# Design review: a minibinder against a Chitinophagaceae sigma factor

The starting design was a 63-residue helical minibinder that rested two helices against a helical face of its target, an ECF-subfamily RNA polymerase sigma-70 factor from Chitinophagaceae.

Target sequence: MVNALHNEQELLDRLASGDPDAFTIIFNHYWPRIFSSMLVISKSPSIAEDIAQEIFARLWKDREKATAIRDLSAYLFIAARNKVLNSLSRMDVETAYRNYILHKESGKTDQVTYQELDKLVQEGVQQLSPQQQRAFRLSRLDGLTHEQIAAEMQISRATVKEHIVKALATLRQHLKAHGYSSMYVILFGIIFG

Starting design: SQYRSMFKLYKKIFKDDSKEFVIEQIKKGFKQFPNKEDLIKELEELDEDKDPIVKEILDYLRN

The predicted pose of the binder on its target:
């Protein structure tokens, strides 16, 4: 649920031509969302900043390929998620993700289609109770702490944690039912809800 | 902060360009943010080693 920039394809075309103004517009729009999401996952402002810095530096470095990006929000969030999980996660999580990509798209890129995973996650979110959905979205999309969510929803911090734990369990079951490993559920269900 | 992160990023990605070019891109990026007082405060905190680029941008913002 990250709002796309107006004229996003035009900005990507300008970026591919080396236009620093287009890069600045993209950075100003997406940096706060990327940083906030990485902070929720990593629990470390320094790790979140380092990852966000690397993501945008890589976007600039590989800018001539920017016209191939179909959904800039998905591109940035998937790249950021992969970097933070590699920074925190063990080899098993990275190995499972890499093996899934190689099996599904033999001889192609390492990237998973954001749209395929987003659709499954949204379906799983619709199976949640209204309170579970709200707590999950506030945590994963708006980047609120459990204490901030508790204040917003006027419930206890323990109840917020329970809602999020149950939401992740439901999402894990939904993704597993559609052929994704439990490690993949942790990767995607934590970040995107 | 976003301003601090943008400054560090722009120095890194434009490091092979002239100092004048880098300063111009940073100034353009800061123009999109309306609160100059917050920006000045953050840049003053960043000026630990009296970076010439930081000094020139501060002089620009204060005038």
């Amino acid at each position: 649920m990250v709002n796309a920039l107006h004229n996003e394809q035009e900005l990507l075309d300008r970026l591919a031509s080396g236009d620093p103004d287009a890069f600045t517009i993209i950075f100003n729009h997406y940096w706060p969302r990327i940083f906030s999401s990485m902070l929720v996952i990593s629990k470390s402002p320094s790790i979140a900043e380092d990852i966000a810095q690397e993501i945008f530096a890589r976007l600039w470095k590989d800018r001539e390929k920017a016209t191939a990006i179909r959904d800039l929000s998905a591109y940035l969030f998937i790249a950021a998620r992969n970097k933070v999980l590699n920074s925190l996660s063990r080899m098993d999580v990275e190995t499972a993700y890499r093996n899934y990509i190689l099996h599904k798209e033999s001889g192609k890129t390492d990237q998973v289609t954001y749209q395929e995973l987003d659709k499954l996650v949204q379906e799983g979110v619709q199976q949640l109770s209204p309170q579970q959905q709200r707590a999950f979205r506030l945590s994963r999309l708006d980047g609120l702490t459990h204490e901030q969510i508790a204040a917003e929803m006027q419930i206890s911090r323990a109840t917020v944690k329970e809602h999020i734990v149950k939401a992740l369990a439901t999402l894990r079951q939904h993704l597993k039912a559609h052929g994704y490993s439990s490690m993949y559920v942790i990767l995607f269900g934590i970040i995107f809800g | 902060s976003q301003y601090r992160s943008m400054f560090k990023l722009y120095k890194k990605i434009f490091k092979d360009d002239s100092k004048e070019f880098v300063i111009e891109q940073i100034k353009k990026g800061f123009k999109q943010f309306p609160n100059k007082e917050d920006l000045i405060k953050e840049l003053e905190e960043l000026d630990e080693d009296k970076d010439p680029i930081v000094k020139e941008i501060l002089d620009y913002l204060r005038n």

In the binder's first helix, Met6, Leu9, Tyr10, Ile13 and Phe14 covered a hydrophobic patch formed by the target's Pro20, Phe23, Phe27, Phe56, Ala57 and Trp60, while Gln2 and Ser5 lay against the target's Trp31. From the second helix, Lys28 formed a salt bridge with target Asp21, and Gln32 hydrogen-bonded to target Asn28.

Every structure and effect described here came from computational prediction, and none was measured. Each round edited the incumbent, the best design up to that point, and was judged against it.

## Round 1: Q25L

Q25L was predicted to be harmful. The binder's Gln25, in the second helix, had rested on target Pro20. Leucine looked chemically suited to a proline ring, yet the variant could not be placed reliably on the target, leaving no contacts to explain the result. The starting design remained the incumbent.

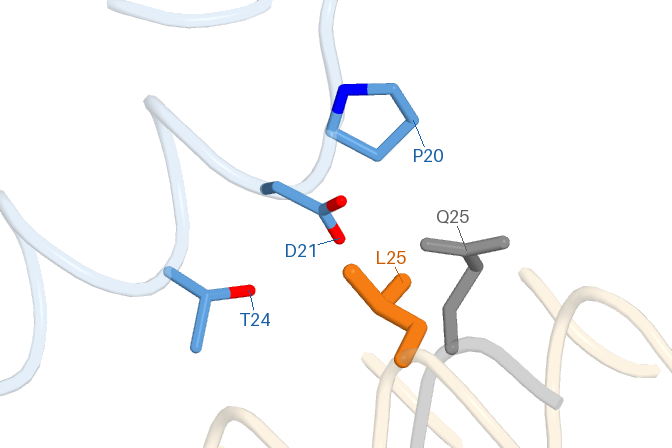
Q25L near target Pro20, Asp21 and Thr24, overlaid on the earlier pose, with the old side chain gray, the new one orange and target residues blue. Dashes in these pictures mark polar contacts in a single prediction; the discussion ignores those that don't recur across predictions.

## Round 2: K8L+I13V+N63S

K8L+I13V+N63S was expected to enhance affinity. In the first helix, Val13 kept isoleucine's packing against target Ala57 and Trp60 but no longer reached Phe23. Binder position 8 only grazed the target before and after, and terminal position 63 had no lasting contact. The binder's Ser5 gained side-chain hydrogen bonds to target Trp31 and Gln53, perhaps because the helix settled differently. No single edit could be credited, and all three were carried forward.

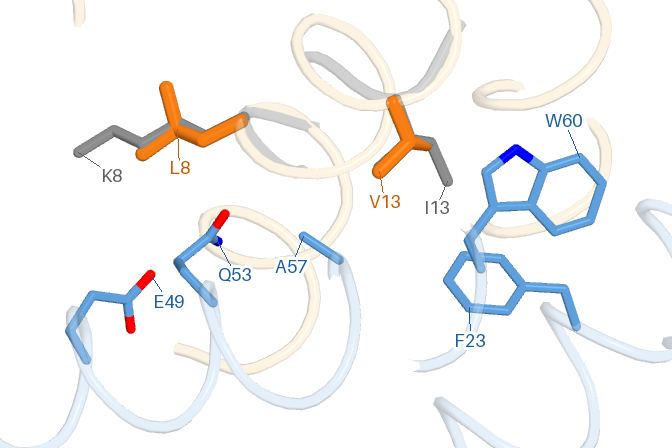
I13V and K8L with target Phe23, Glu49, Gln53, Ala57 and Trp60.

## Round 3: S5G+Q25L+L39A

The design with S5G+Q25L+L39A was predicted to bind more tightly. Glycine gave up serine's side-chain hydrogen bonds to target Trp31, Glu49 and Gln53, keeping the backbone bond to Gln53. Leu25 lay on target Pro20 as glutamine had, and position 39, in the binder's third helix, stayed off the interface.

The binder's Ser1 now hydrogen-bonded to target Trp31 and packed against Phe35, and its Arg4 met target Glu49, although its Gln2 lost a bond to the target's Asn28 backbone. Removing a side chain may have let the helix sit closer, but the edits were not separated. This became the incumbent, including the Q25L that had been unfavorable alone.

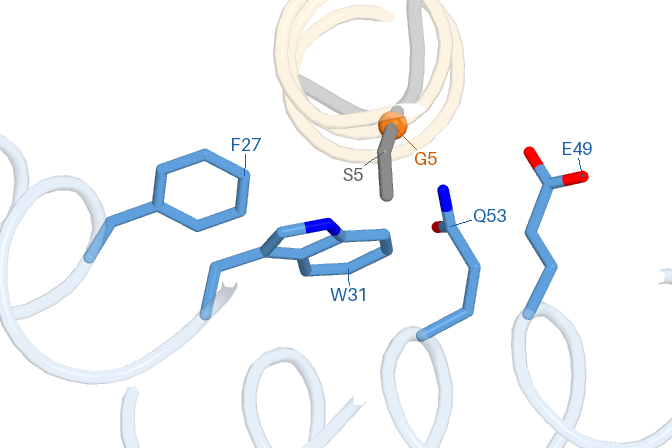
S5G with target Phe27, Trp31, Glu49 and Gln53.

## Round 4: Q2W+G5S+F14Y

Q2W+G5S+F14Y was computed to be strongly unfavorable, and no dependable pose emerged. The binder's Gln2 had hydrogen-bonded to target Asn28 and lain against Trp31 and Pro32, where tryptophan may have been too bulky. F14Y added a hydroxyl to a ring nestled against target Pro20, Phe23 and Trp60. Serine had been accommodated at binder position 5 earlier, making it a less obvious suspect. None of the edits was kept.

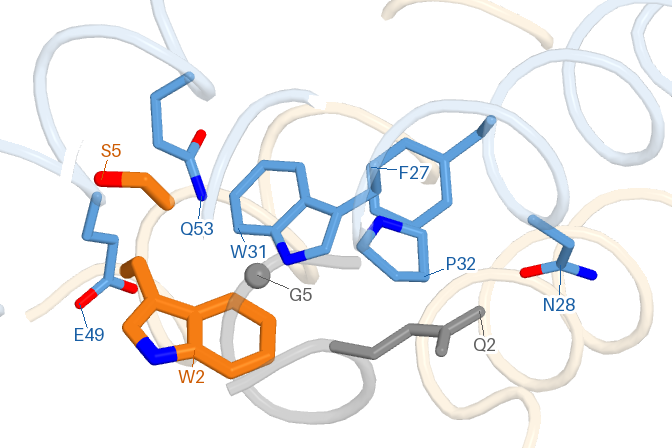
Q2W and G5S overlaid on the earlier pose, with target Phe27, Asn28, Trp31, Pro32, Glu49 and Gln53.

## Round 5: F33L

F33L was expected to enhance affinity greatly. This loop residue, just past the binder's second helix, packed against target Asn28 as either phenylalanine or leucine. With leucine, the binder's Gln2 regained its hydrogen bond to the backbone of that asparagine. The smaller, more flexible side chain plausibly left room for polar groups to align around it. The gain belonged to this one edit, which joined the incumbent.

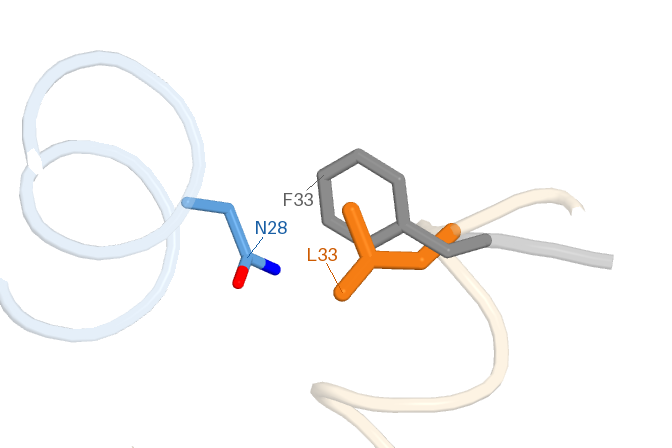
F33L beside target Asn28.

## Round 6: Q2S+F7Y+Y10F

A reduction in affinity was predicted for Q2S+F7Y+Y10F. Ser2, shorter than glutamine, lost the bonds to target Asn28 and only brushed Phe27, Trp31 and Pro32. The binder's Phe10 still packed against target Phe23 and Thr24 and added Phe27, but lacked the hydroxyl for bonding to Thr24. Binder position 7 made no stable contact either way, and Ser1 lost its bond to target Trp31. The extra packing apparently did not repay the polar losses, and the incumbent stood.

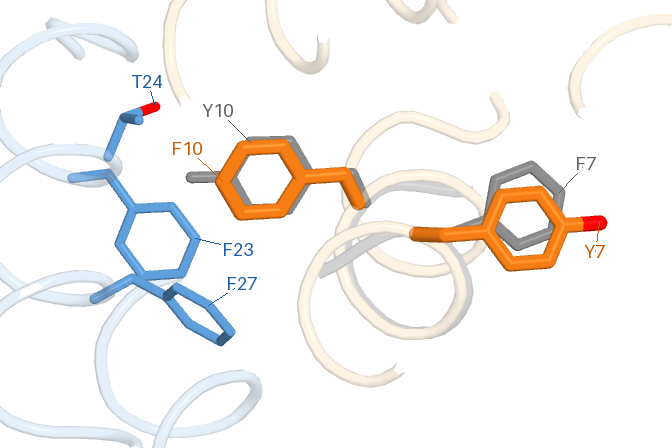
Y10F and F7Y with target Phe23, Thr24 and Phe27.

## Round 7: G5L+K12G+F14T

G5L+K12G+F14T was predicted to be very harmful, and the complex's arrangement became uncertain. Leucine added bulk where the binder's backbone had bonded to target Gln53, and threonine removed the ring that covered target Pro20, Phe23 and Trp60. The binder's Lys12 had only skimmed the target, but glycine there could have loosened the helix. Any of these might have contributed, and all were dropped.

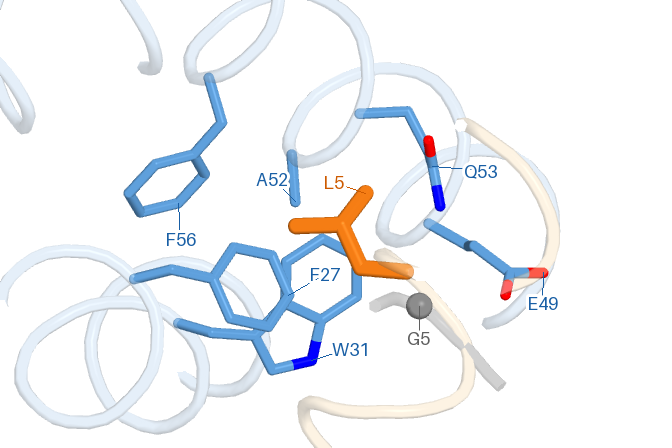
G5L overlaid on the earlier pose, with target Phe27, Trp31, Glu49, Ala52, Gln53 and Phe56.

## Round 8: M6T

With M6T, the design was predicted to bind much more weakly. The binder's Met6 had packed against target Phe27, whereas threonine made only glancing contact with Phe27 and Asn28. The bond from binder Ser1 to target Trp31 also disappeared. A short, polar, beta-branched residue was probably a poor substitute for a long, pliable one against an aromatic ring. Methionine was retained.

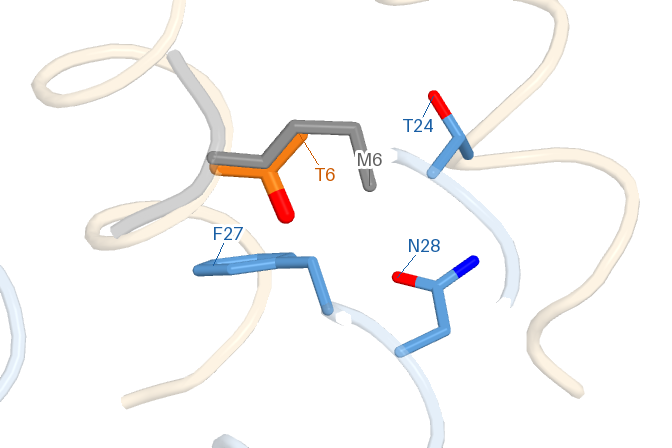
M6T with target Thr24, Phe27 and Asn28.

## Round 9: M6L+L9M+Y10F

M6L+L9M+Y10F was expected to reduce affinity sharply. Hydrophobic packing largely survived: the binder's Leu6 met target Phe27, and its Met9 covered target Phe23, Phe27, Phe56 and Ala57 as leucine had, adding Gln53. However, the backbone bonds from binder positions 5 and 9 to target Gln53 vanished. So did the bonds from Tyr10 to target Thr24, from Ser1 to target Trp31 and from Gln2 to the target's Asn28 side chain. The reshaped core may have nudged the helix out of position. The incumbent was unchanged.

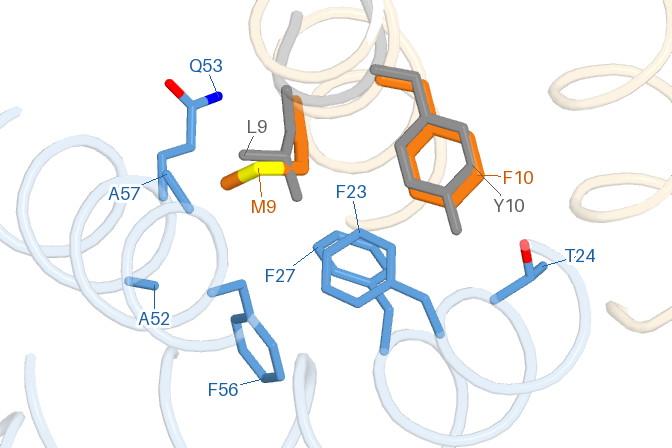
L9M and Y10F with target Phe23, Thr24, Phe27, Ala52, Gln53, Phe56 and Ala57.

## Round 10: S1L+Q2Y+L33M

The computed effect of S1L+Q2Y+L33M was markedly unfavorable. The binder's Leu1 still touched target Phe35, but its side chain could not hydrogen-bond to Trp31. Tyr2 lay against target Phe27, Asn28 and Trp31 and still bonded to Asn28, though no longer to its backbone. Met33 packed against target Asn28 as leucine had. In the binder's second helix, Phe21 left target Pro20 and Gly29 lost its backbone bond to target Asn28, suggesting that the larger residues displaced that helix. The variant was discarded.

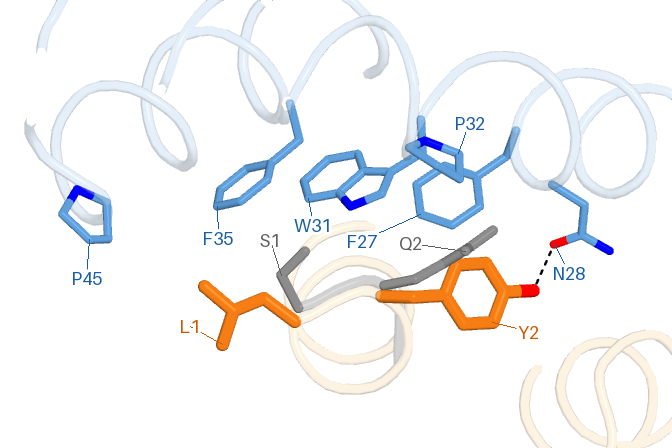
Q2Y and S1L with target Phe27, Asn28, Trp31, Pro32, Phe35 and Pro45.

## Round 11: G5A+L8F+K28M

Much weaker binding was predicted for G5A+L8F+K28M, which had no trustworthy placement. K28M removed the binder's positive charge opposite target Asp21. The other edits enlarged binder position 5, beside target Gln53, and position 8, at the interface's edge. Since serine had once fitted at position 5, alanine's size alone was an unconvincing explanation, and the lost salt bridge was only a candidate. The incumbent stayed.

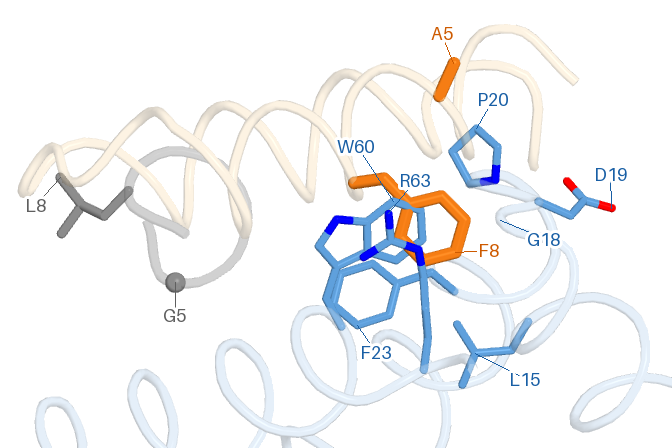
G5A and L8F overlaid on the earlier pose, with target Leu15, Gly18, Asp19, Pro20, Phe23, Trp60 and Arg63.

## Round 12: Q2P+Y10F+K12S

Q2P+Y10F+K12S was computed to be highly unfavorable. The binder's Pro2 made none of glutamine's bonds to target Asn28 and only grazed Phe27 and Trp31, while neighboring Ser1 lost hold of target Trp31 and Phe35. Phe10 again gained target Phe27 and gave up the Thr24 bond, and Ser12 lost lysine's marginal contact. Detachment of the binder's N-terminus was a plausible cause, and the edits were set aside.

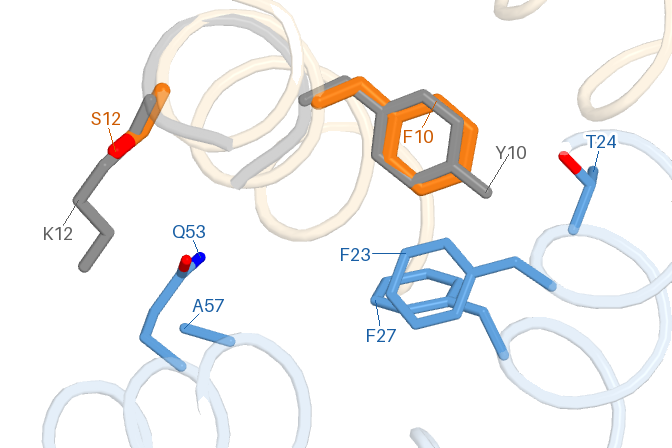
Y10F and K12S with target Phe23, Thr24, Phe27, Gln53 and Ala57.

## Round 13: Q32R

Q32R was expected to reduce affinity. In the binder's second helix, Gln32 had hydrogen-bonded to target Asn28, but arginine lay against target Ile25 instead. A neutral amide, able both to donate and to accept, seemed a better partner for asparagine than a longer, charged side chain. Glutamine was kept.

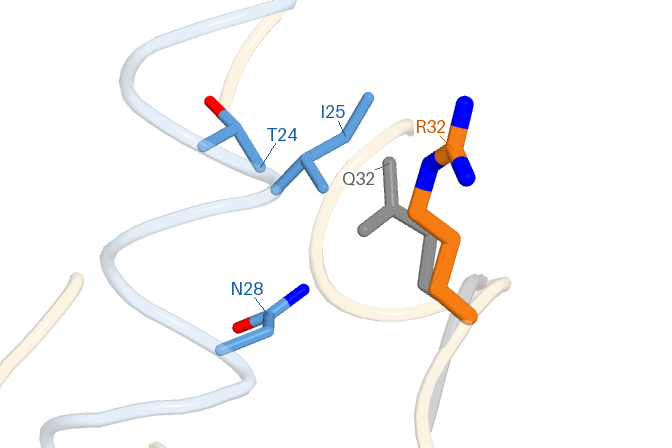
Q32R with target Thr24, Ile25 and Asn28.

## Round 14: S1L+L9N+Y10I

S1L+L9N+Y10I was predicted to be severely harmful, leaving the binding mode unresolved. Asparagine put a polar group where the binder's Leu9 had met target Phe23, Phe27, Phe56 and Ala57, probably a costly mismatch. The other edits removed the hydroxyls that had bonded to target Trp31 and Thr24. Their separate effects were unknown, and none was adopted.

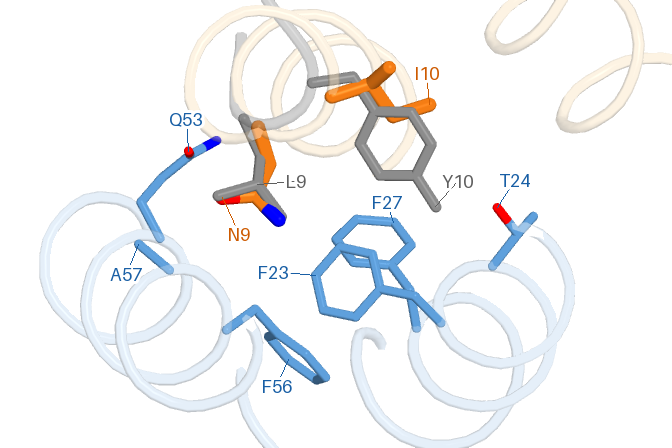
L9N and Y10I overlaid on the earlier pose, with target Phe23, Thr24, Phe27, Gln53, Phe56 and Ala57.

## Round 15: R4N+M6K+F14Y

A steep fall in affinity was expected from R4N+M6K+F14Y, and its pose could not be established. R4N removed the charge that had paired with target Glu49, M6K placed one where methionine had met target Phe27, and F14Y again added a hydroxyl near target Trp60. Each was a possible liability, and the incumbent was retained.

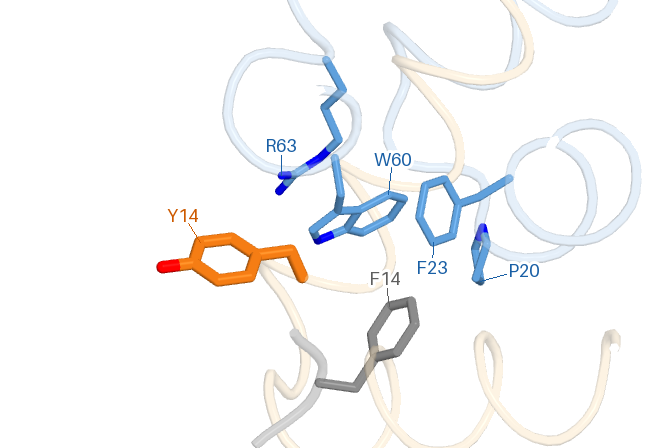
F14Y overlaid on the earlier pose, with target Pro20, Phe23, Trp60 and Arg63.

## The final design and what the target wants

The best design, from round 5, carried S5G+K8L+I13V+Q25L+F33L+L39A+N63S. It had a confidently modelled interface and was predicted to bind far more tightly than the starting design.

Final design: SQYRGMFLLYKKVFKDDSKEFVIELIKKGFKQLPNKEDAIKELEELDEDKDPIVKEILDYLRS

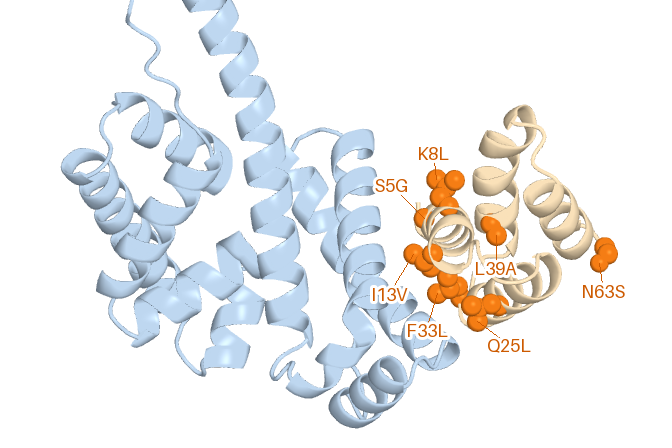
The whole final complex, with the target pale blue, the binder pale orange and side chains that differ from the start as orange spheres.

The predictions favored a closely fitted nonpolar face on the binder's first helix: Met6 on target Phe27, Leu9 among target Phe23, Phe27, Phe56 and Ala57, and Val13 and Phe14 against target Trp60. Glycine at binder position 5 went with a backbone bond to target Gln53.

Around that core, they favored specific polar partners: the hydroxyls of Ser1 and Tyr10 for target Trp31 and Thr24, the positive charges of Arg4 and Lys28 for target Glu49 and Asp21, and the amides of Gln2 and Gln32 for target Asn28, with a compact Leu33 alongside.

The clearest evidence came from single edits, which supported Met6 over threonine, Gln32 over arginine and Leu33 over phenylalanine. The other preferences rested on contacts and grouped edits, and Q25L showed that context could matter. Overall, the predictions argued against putting polar residues in the core, crowding the target's Asn28 or trading the surrounding hydrogen bonds for extra hydrophobic contact.